# Mutating an antibody against a DUF2442 protein

The starting design was an antibody Fv modelled against a DUF2442 domain-containing protein from Methylococcales, which it met through its heavy-chain loops. All structures and outcomes here came from prediction, not measurement.

Target sequence: MSSSKLGKHISEVEVTGITEYGIWILIRGREYFLSYDKFPWFRGQPSEIVCHVREETPGHLYWPKLDVDSSLEIIEHPERFPLVSA

Starting design: VH: EVQLVESGAEVKKPGASVKVSCKASGYDSNYPKLHWVRQAPGQRLEWMGWIKLYQGDTKYSQKFQDRVTITRDTSASTAYMELSSLRSEDTAIYYCARERRRSMSSRSLGGLNGLEYWGQGTLVTVSS VL: QSALTQPASVSGSPGQSITISCTGTSSDVGGYNYFSWFQQHPGKAPKLMLYDVSNRPSGVSSRFSGSKSGNTASLTISGLQAEDEADYYCSSDGGENTLVFGGGTKLTVL

A model of the two together, with the target as the first chain:
Amino acid sequence: MSSSKLGKHISEVEVTGITEYGIWILIRGREYFLSYDKFPWFRGQPSEIVCHVREETPGHLYWPKLDVDSSLEIIEHPERFPLVSA
Amino acid sequence: EVQLVESGAEVKKPGASVKVSCKASGYDSNYPKLHWVRQAPGQRLEWMGWIKLYQGDTKYSQKFQDRVTITRDTSASTAYMELSSLRSEDTAIYYCARERRRSMSSRSLGGLNGLEYWGQGTLVTVSS
Amino acid sequence: QSALTQPASVSGSPGQSITISCTGTSSDVGGYNYFSWFQQHPGKAPKLMLYDVSNRPSGVSSRFSGSKSGNTASLTISGLQAEDEADYYCSSDGGENTLVFGGGTKLTVL
């Protein structure tokens, strides 16, 4: 379906590493570490699900198989968006 | 901008089956859960089940699990609800509804989300 | 497992505030943030008024507010208007990602 030849995305996003403590993600040329403590949606998920991410508009991300969106603001400043206890 | 359009009204006899469709548009509709909710005349809303349009996973209400089947066609952005062995008490409006997309800004860790988008409803009348 | 109990009806005069309650068990209300309120006018599909107890979708008036205490969620409508006359339903997670609706409350504006 989509490829780099089709060029429809404004910028590239890619999960570059999955570790026991969190994931590494490249967004618009910068790399970020999303710890499982700050981003628990990724804890224990298969790599196929975690790596399936897309950028819908600049700085706005969506993980279809987790059904959750995020943004550069959230990723850069997770302290502004504290986790809500269930 | 998200729209859910359901198939037209149906009249069925007891013992038959009905299959209602729900086509989603507006943005990529294959990702959130899509629910089916019915409402008999003058009665409360009644949840029937949901499907994850992308993965195909389903969950059914215990009341309907023996008679309902929810499916999808991701290429058409369409979900289907089939209810079998119809009875007169199955006369109702059948709605499809889609959850809000979950956001890390709300920091909810999963589970259900609010049903923000609703179809117009499909009246199914079961009569002899 | 769970049932959500709402009053069958409530009424108020224009300009007043009214509260509609929705009571369940700790597994329905007290154990999860998921809790929604829907407004339904005759012949129309339900409209989401509040989600996650107190959050308003875009386009919903700030006159609608929500809260939760123990096993009871509350929808409060301030500055009551004629157009608020409708049926109101609460909903929650009934366990294992199932959905449960309350029986509905008819709001009459006198």
């Amino acid at each position: 379906m989509s490829s780099s030849k089709l060029g429809k995305h404004i910028s590239e996003v890619e999960v570059t590493g999955i570790t026991e403590y969190g994931i590494w993600i490249l967004i618009r040329g910068r790399e970020y570490f999303l710890s499982y403590d700050k981003f628990p949606w990724f804890r224990g998920q298969p790599s196929e699900i975690v790596c399936h991410v897309r950028e819908e508009t600049p700085g706005h991300l969506y993980w279809p198989k987790l059904d959750v969106d995020s943004s550069l603001e959230i990723i850069e400043h997770p302290e502004r968006f504290p986790l809500v206890s269930a | 901008e998200v729209q859910l359009v359901e198939s037209g009204a149906e009249v069925k006899k007891p013992g038959a089956s009905v299959k209602v469709s729900c086509k989603a548009s507006g943005y990529d509709s294959n990702y959130p859960k899509l629910h089916w909710v019915r409402q008999a005349p003058g009665q409360r809303l009644e949840w029937m089940g949901w499907i994850k349009l992308y993965q195909g996973d389903t969950k059914y209400s215990q009341k309907f699990q023996d008679r309902v089947t929810i499916t999808r066609d991701t290429s058409a952005s369409t979900a289907y609800m089939e209810l079998s062995s119809l009875r007169s008490e199955d006369t109702a409006i059948y709605y499809c509804a889609r959850e809000r997309r979950r956001s890390m800004s709300s920091r909810s860790l999963g589970g259900l989300n609010g049903l923000e988008y609703w179809g117009q409803g499909t009246l199914v009348t079961v009569s002899s | 497992q769970s049932a959500l109990t709402q009053p069958a009806s409530v009424s108020g005069s224009p300009g007043q505030s009214i509260t509609i309650s929705c009571t369940g068990t700790s597994s329905d209300v007290g154990g999860y943030n998921y809790f929604s309120w829907f407004q339904q006018h005759p012949g129309k599909a339900p409209k989401l008024m509040l989600y996650d107890v107190s959050n308003r979708p875009s386009g919903v008036s700030s006159r609608f507010s929500g809260s939760k205490s123990g096993n009871t969620a509350s929808l409060t409508i301030s500055g009551l208007q004629a157009e608020d006359e409708a049926d109101y339903y609460c909903s929650s997670d009934g366990g294992e990602n199932t959905l449960v609706f309350g029986g509905g409350t008819k709001l009459t504006v006198l």

Antibody residues carry H: (heavy) or L: (light) and are numbered sequentially along each chain; unprefixed residues are the target's.

CDR-H3 ran along a target strand, with H:Arg102 and H:Met104 making backbone hydrogen bonds to Asp69. The H:Met104 side chain lay among Phe39, Trp41, Phe42, Trp63, Val68, Ser70 and Ile74. Salt bridges joined H:Arg101 to Glu56 and H:Asp28 to Arg54, while CDR-H2 met Lys65. Each mutant was built on the best design so far, called the template.

1. With H:Tyr54→Ser and L:Gly31→Trp, predicted affinity was lower than the template's. H:Tyr54 in CDR-H2 had rested against His52 and Lys65, whereas L:Gly31 in CDR-L1 had no lasting contact. The mutant could not be placed reliably, and lost aromatic packing could not be separated from added light-chain bulk.

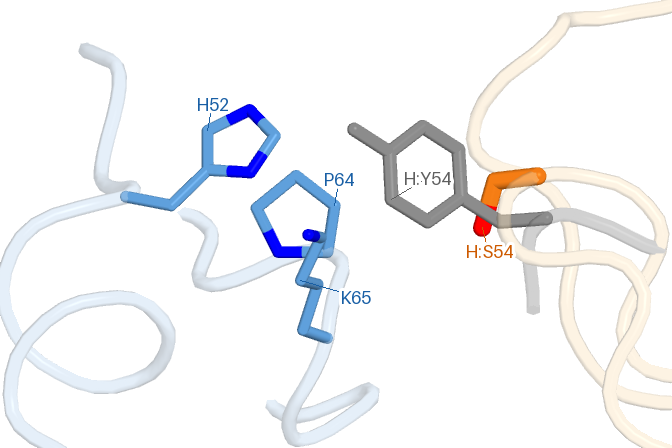
H:Tyr54→Ser beside His52, Pro64 and Lys65, with the old side chain gray, the new one orange and target residues blue. Here and below, any dashes link polar atoms that lie close in one sampled model; a bond that most other predictions lack is treated as absent in the text.

2. My read on H:Pro32→Gly was a large gain in predicted affinity, making this the template. The CDR-H1 proline had only grazed Tyr62 and Asp67, and glycine grazed Asp67 alone. Elsewhere, H:Tyr27 gained a hydrogen bond to Glu56 and H:Arg98 a salt bridge to Asp67, although H:Tyr31 left Tyr62. Glycine's flexibility may have let the loops settle better.

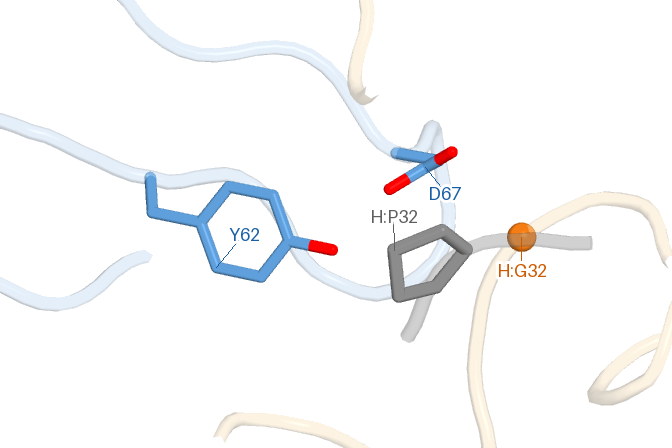
H:Pro32→Gly beside target Tyr62 and Asp67.

3. Mutant H:Ser108→His gave predicted parity and was not kept. Histidine lay against Val84, which the CDR-H3 serine had merely brushed, but H:Tyr27 lost its hold on Glu56. The two effects may have cancelled.

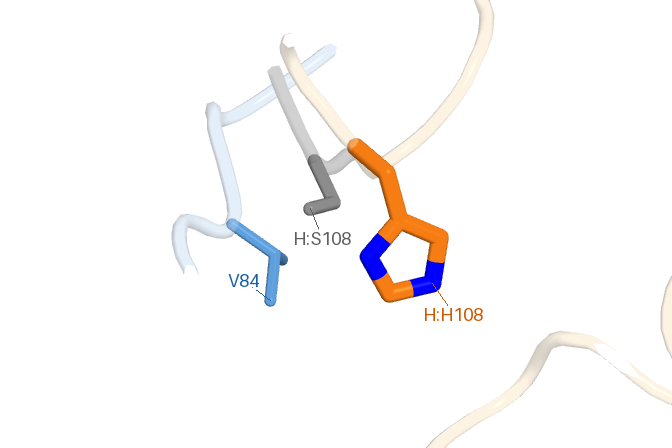
H:Ser108→His beside target Val84.

4. For H:Tyr31→Trp, modelled affinity was lower than the template's. The larger ring kept this CDR-H1 position's contact with Pro64 and also reached Lys65. Extra contact need not mean better fit, and the site perhaps suited tyrosine's shape more closely.

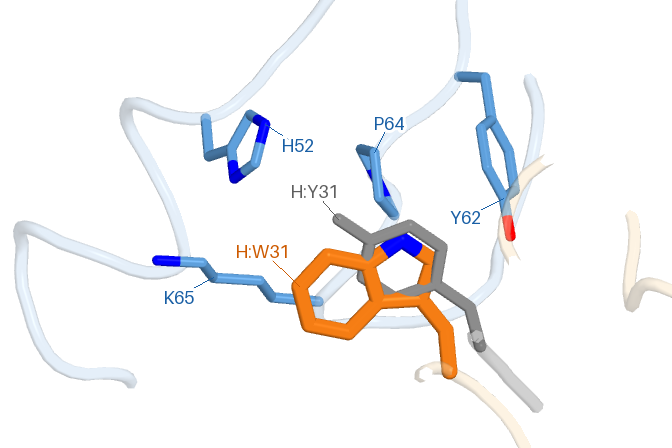
H:Tyr31→Trp with target His52, Tyr62, Pro64 and Lys65.

5. I read H:Tyr31→Leu as a loss in predicted affinity. Leucine met Pro64 just as tyrosine had, so the contacts did not explain the drop. With both a larger and a smaller replacement faring worse, tyrosine's particular ring or its hydroxyl may have mattered.

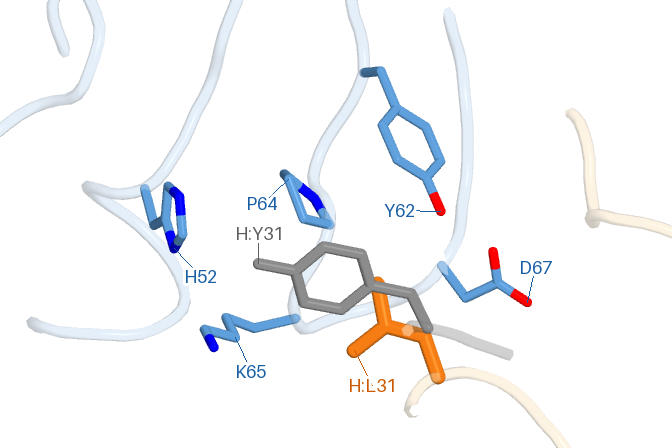
H:Tyr31→Leu with target His52, Tyr62, Pro64, Lys65 and Asp67.

6. Mutant H:Ser108→Ile came out level in predicted affinity, and the template stood. Isoleucine traded serine's faint touch on Val84 for packing against Ala86, the target's last residue, which probably offered little surface to bury.

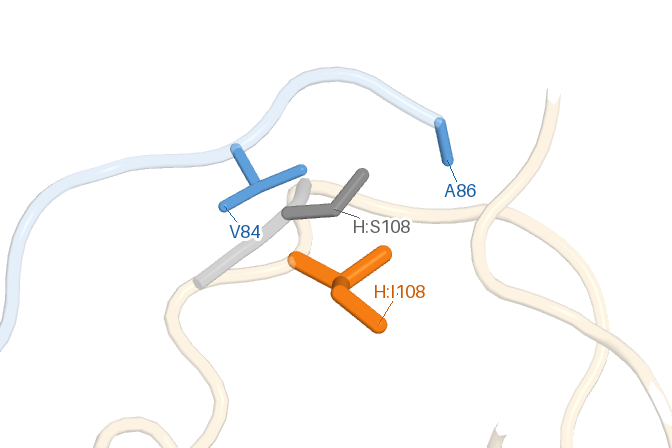
H:Ser108→Ile near target Val84 and Ala86.

7. With H:Arg102→Phe and H:Ser103→Tyr, expected affinity fell far below the template's. H:Arg102 had paired its backbone with Asp67 and Asp69 and leaned on Val68, while H:Ser103 hydrogen-bonded to Asp69. No dependable placement emerged. Two aromatic rings may have crowded this close, polar pairing, but neither was tested alone.

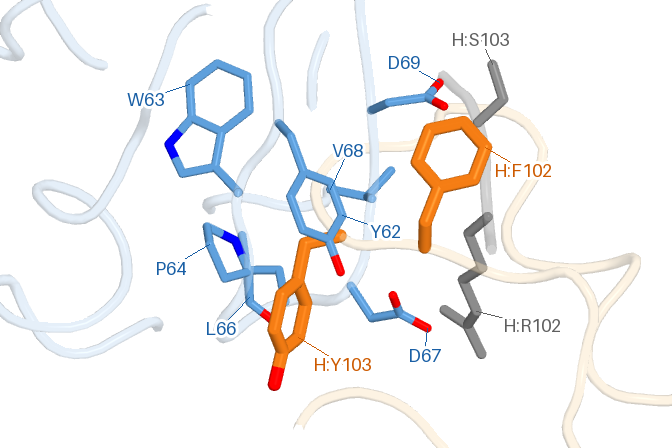
H:Arg102→Phe and H:Ser103→Tyr, overlaid on the template's pose, near target Asp67, Val68 and Asp69.

8. My read on H:Tyr31→Trp with H:Gln55→Glu was a large loss in predicted affinity. H:Trp31 met Asp67 instead of Pro64, H:Glu55 lacked glutamine's hydrogen bond to the Lys65 backbone, and H:Tyr27 parted from Glu56. Tryptophan alone had cost less, so glutamate probably added harm, perhaps because it cannot donate a hydrogen bond as glutamine does.

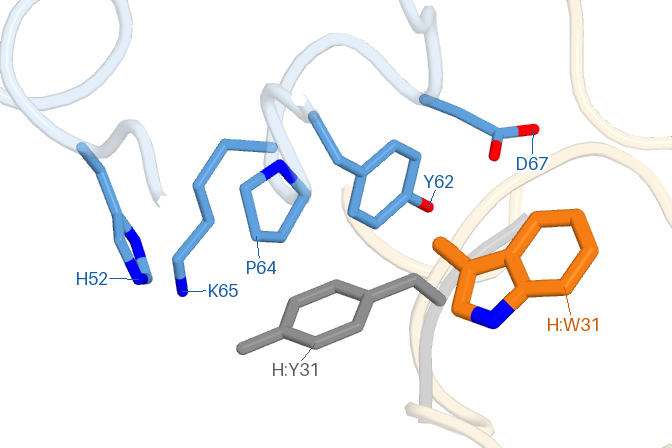
H:Tyr31→Trp with target His52, Tyr62, Pro64, Lys65 and Asp67.

9. Combining H:Ser105→Ile and H:Arg107→Lys gave a large predicted loss. In CDR-H3, H:Ser105 had nestled against Ile74 and Phe81, and H:Arg107 had shared a backbone hydrogen bond with Val84. The mutant's position was uncertain. Branched isoleucine may have been too bulky, though lysine could also have contributed.

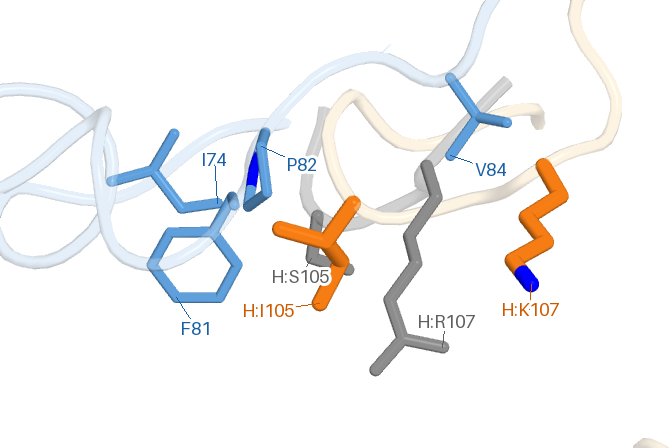
H:Ser105→Ile and H:Arg107→Lys, overlaid on the template's pose, near target Ile74, Phe81, Pro82 and Val84.

10. For H:Tyr54→His with H:Arg101→Gly, computed affinity was far lower than the template's. H:Tyr54 had hydrogen-bonded to Glu48 and Lys65, while H:Arg101 had formed salt bridges with Glu56 and Asp69 and lain against Tyr62. No convincing complex emerged. Removing a positive charge between two acids was a plausible cause, but the mutations were not separated.

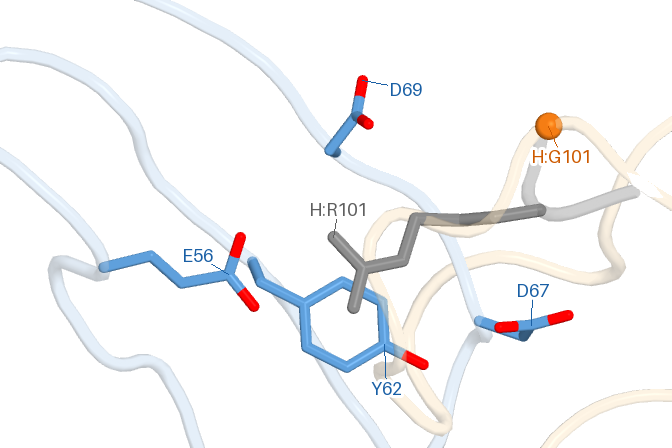
H:Arg101→Gly, overlaid on the template's pose, near target Glu56, Tyr62, Asp67 and Asp69.

11. I read H:Glu99→Gln as a gain in predicted affinity, and it became the template. Neither residue held a steady target contact from this CDR-H3 position. However, H:Arg102 gained a hydrogen bond to the Leu66 backbone, while H:Tyr27 lost packing with Glu56 and H:Asp28 with Tyr62. Removing a negative charge may have suited a loop facing acidic residues.

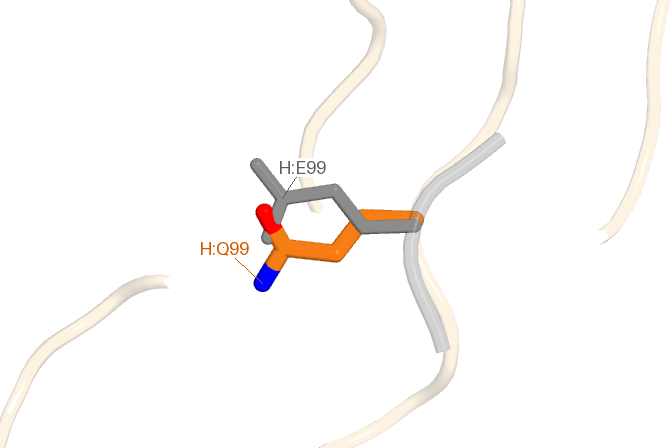
H:Glu99→Gln, with no target residue near enough to draw.

12. Pairing H:Met104→Phe with H:Ser108→Leu brought a large predicted loss. Methionine had filled the hydrophobic pocket around Trp41, Trp63 and Val68, whereas H:Ser108 only skimmed Val84. The mutant could not be positioned with confidence. Earlier tolerance at H:Ser108 suggested, without proving, that a rigid ring fitted poorly where flexible methionine had sat.

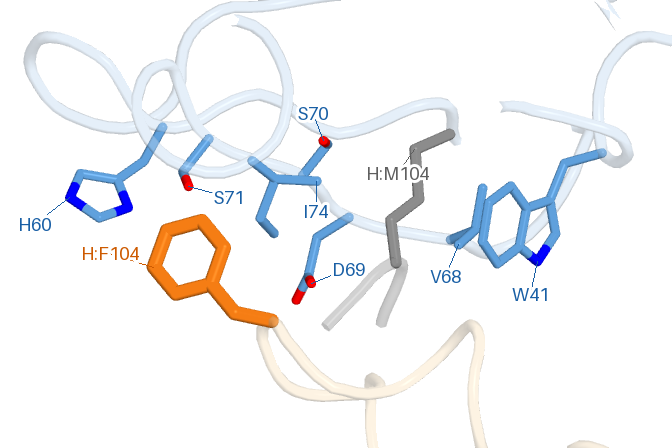
H:Met104→Phe, overlaid on the template's pose, near target Trp41, Val68, Ser70 and Ile74.

13. For H:Arg102→Gln, predicted affinity was similar to the template's, and arginine stayed. Glutamine lost the hydrogen bond to Leu66 but preserved the backbone pairing with Asp67 and Asp69 and the packing against Val68. This position seemed to depend more on backbone than on charge.

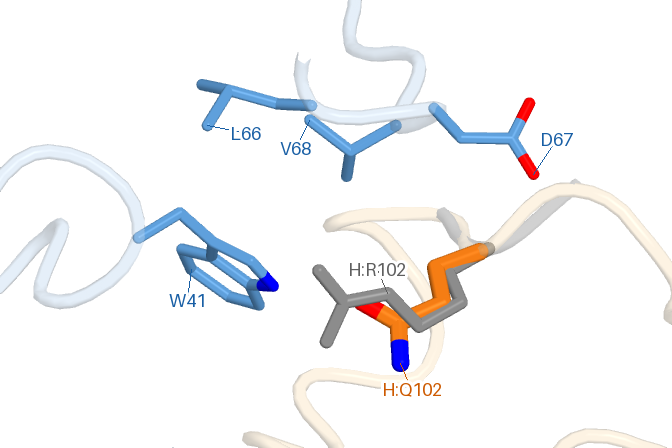
H:Arg102→Gln with target Trp41, Leu66, Asp67 and Val68.

14. My read on H:Asp28→Met with H:Ser108→Tyr was a gain in predicted affinity, and both entered the template. In CDR-H1, aspartate had paired with Arg54 but sat near the like charge of Glu56; neutral methionine instead lay across Arg54, Tyr62 and Pro64. H:Arg101 regained a salt bridge to Asp69 and no longer sat close to positive Arg54. H:Tyr108 lost serine's slight touch on Val84 and found no steady partner. The contacts pointed toward methionine, but neither mutation was isolated.

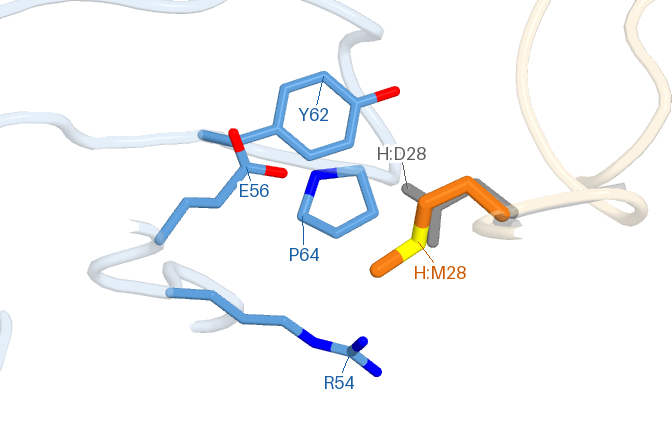
H:Asp28→Met with target Arg54, Glu56, Tyr62 and Pro64.

15. Mutant H:Arg98→Ser gave a large loss in predicted affinity. Arginine at the base of CDR-H3 had formed a salt bridge with Asp67, and the mutant had no reliable placement. Short, neutral serine presumably could replace neither the reach nor the charge.

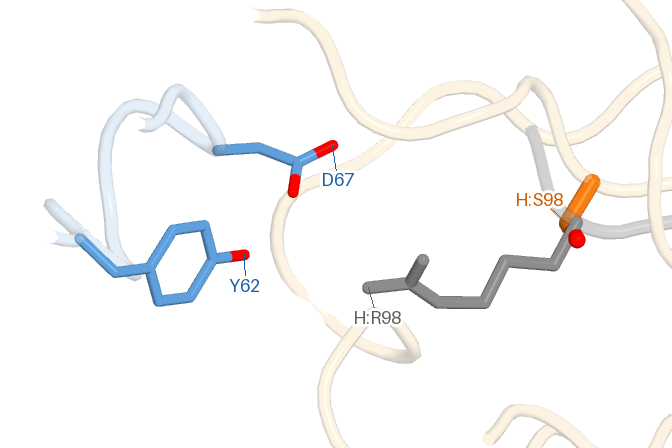
H:Arg98→Ser near target Tyr62 and Asp67.

16. When H:Arg102→Gln recurred on the newer template, modelled affinity was again similar, and it was not kept. As before, the Leu66 bond disappeared while the contacts with Asp67, Val68 and Asp69 survived, suggesting that this bond contributed little.

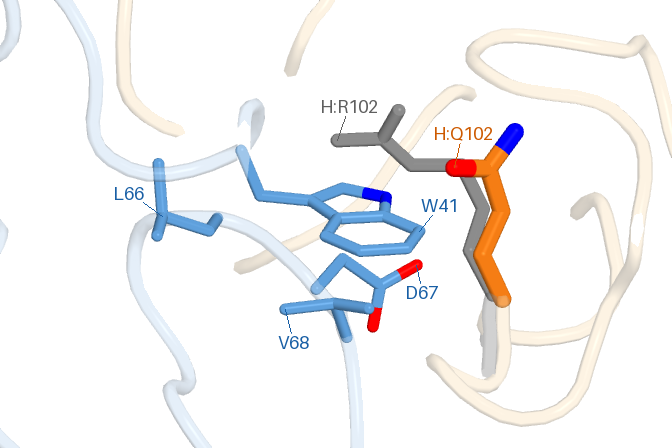
H:Arg102→Gln beside target Trp41, Leu66, Asp67 and Val68.

17. I read H:Ser105→Ala as probably no real difference in predicted affinity, so serine stayed. Alanine sat against Ile74 and Phe81 as serine had, and H:Leu109 gained a backbone hydrogen bond with Val84. Small size apparently mattered more here than the hydroxyl.

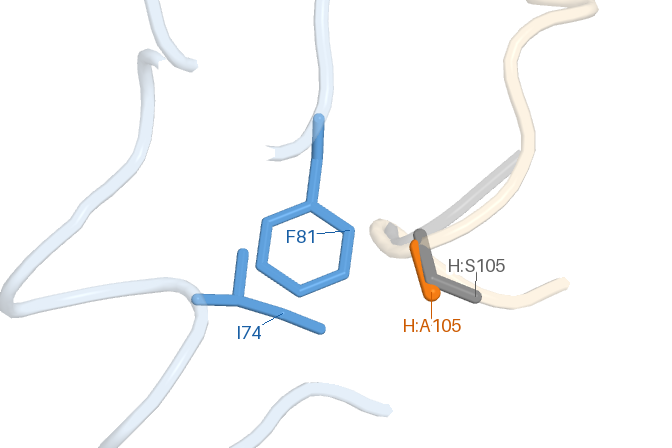
H:Ser105→Ala beside target Ile74 and Phe81.

18. Mutant H:Tyr54→Glu produced a large predicted loss. Tyrosine had hydrogen-bonded to Glu48 and Lys65 and lain along that lysine, which glutamate scarcely reached. H:Met28 also lost its packing against Arg54, Tyr62 and Pro64. Losing the ring and bringing an acid toward Glu48 probably outweighed any attraction to Lys65.

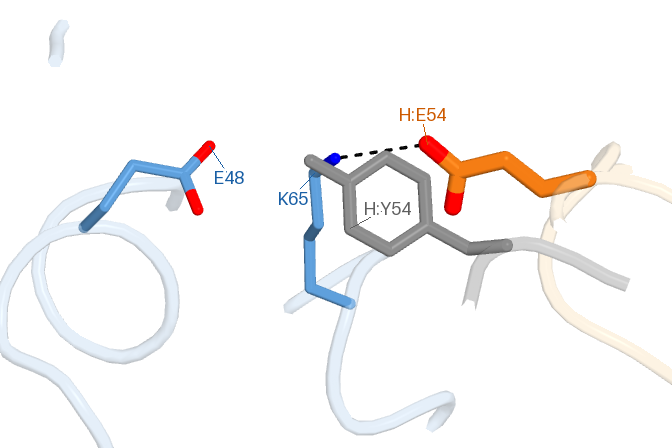
H:Tyr54→Glu near target Glu48 and Lys65.

The best design overall was mutant 14, carrying H:Asp28→Met, H:Pro32→Gly, H:Glu99→Gln and H:Ser108→Tyr. Its predicted affinity was far above the starting design's, and its interface was modelled with confidence.

Final design: VH: EVQLVESGAEVKKPGASVKVSCKASGYMSNYGKLHWVRQAPGQRLEWMGWIKLYQGDTKYSQKFQDRVTITRDTSASTAYMELSSLRSEDTAIYYCARQRRRSMSSRYLGGLNGLEYWGQGTLVTVSS VL: QSALTQPASVSGSPGQSITISCTGTSSDVGGYNYFSWFQQHPGKAPKLMLYDVSNRPSGVSSRFSGSKSGNTASLTISGLQAEDEADYYCSSDGGENTLVFGGGTKLTVL

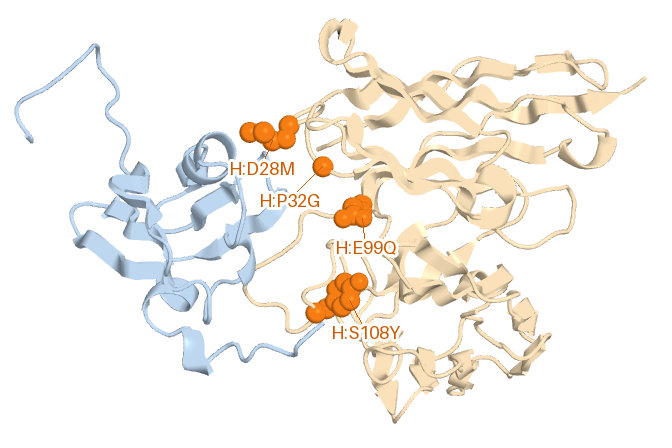
The final complex, with the target pale blue, the binder pale orange and side chains that differ from the start as orange spheres.

The predictions favored a binder whose CDR-H3 paired with the target strand from Asp67 to Asp69, set flexible H:Met104 in the hydrophobic pocket, and offered H:Arg98 and H:Arg101 to the acids Asp67, Glu56 and Asp69. Around Pro64 and Lys65 they favored H:Tyr31, H:Tyr54, a neutral hydrogen-bond donor at H:Gln55 and probably nonpolar H:Met28. Flexible H:Gly32 and uncharged H:Gln99 appeared to help indirectly.

The predictions tolerated glutamine at H:102, alanine at H:105 and varied side chains at H:108. They disfavored removing H:Arg98, replacing either of those tyrosines, or putting acids at H:54 or H:55. On the weaker evidence of paired mutations, they also argued against losing H:Arg101 or adding rings or branched bulk from H:102 through H:105.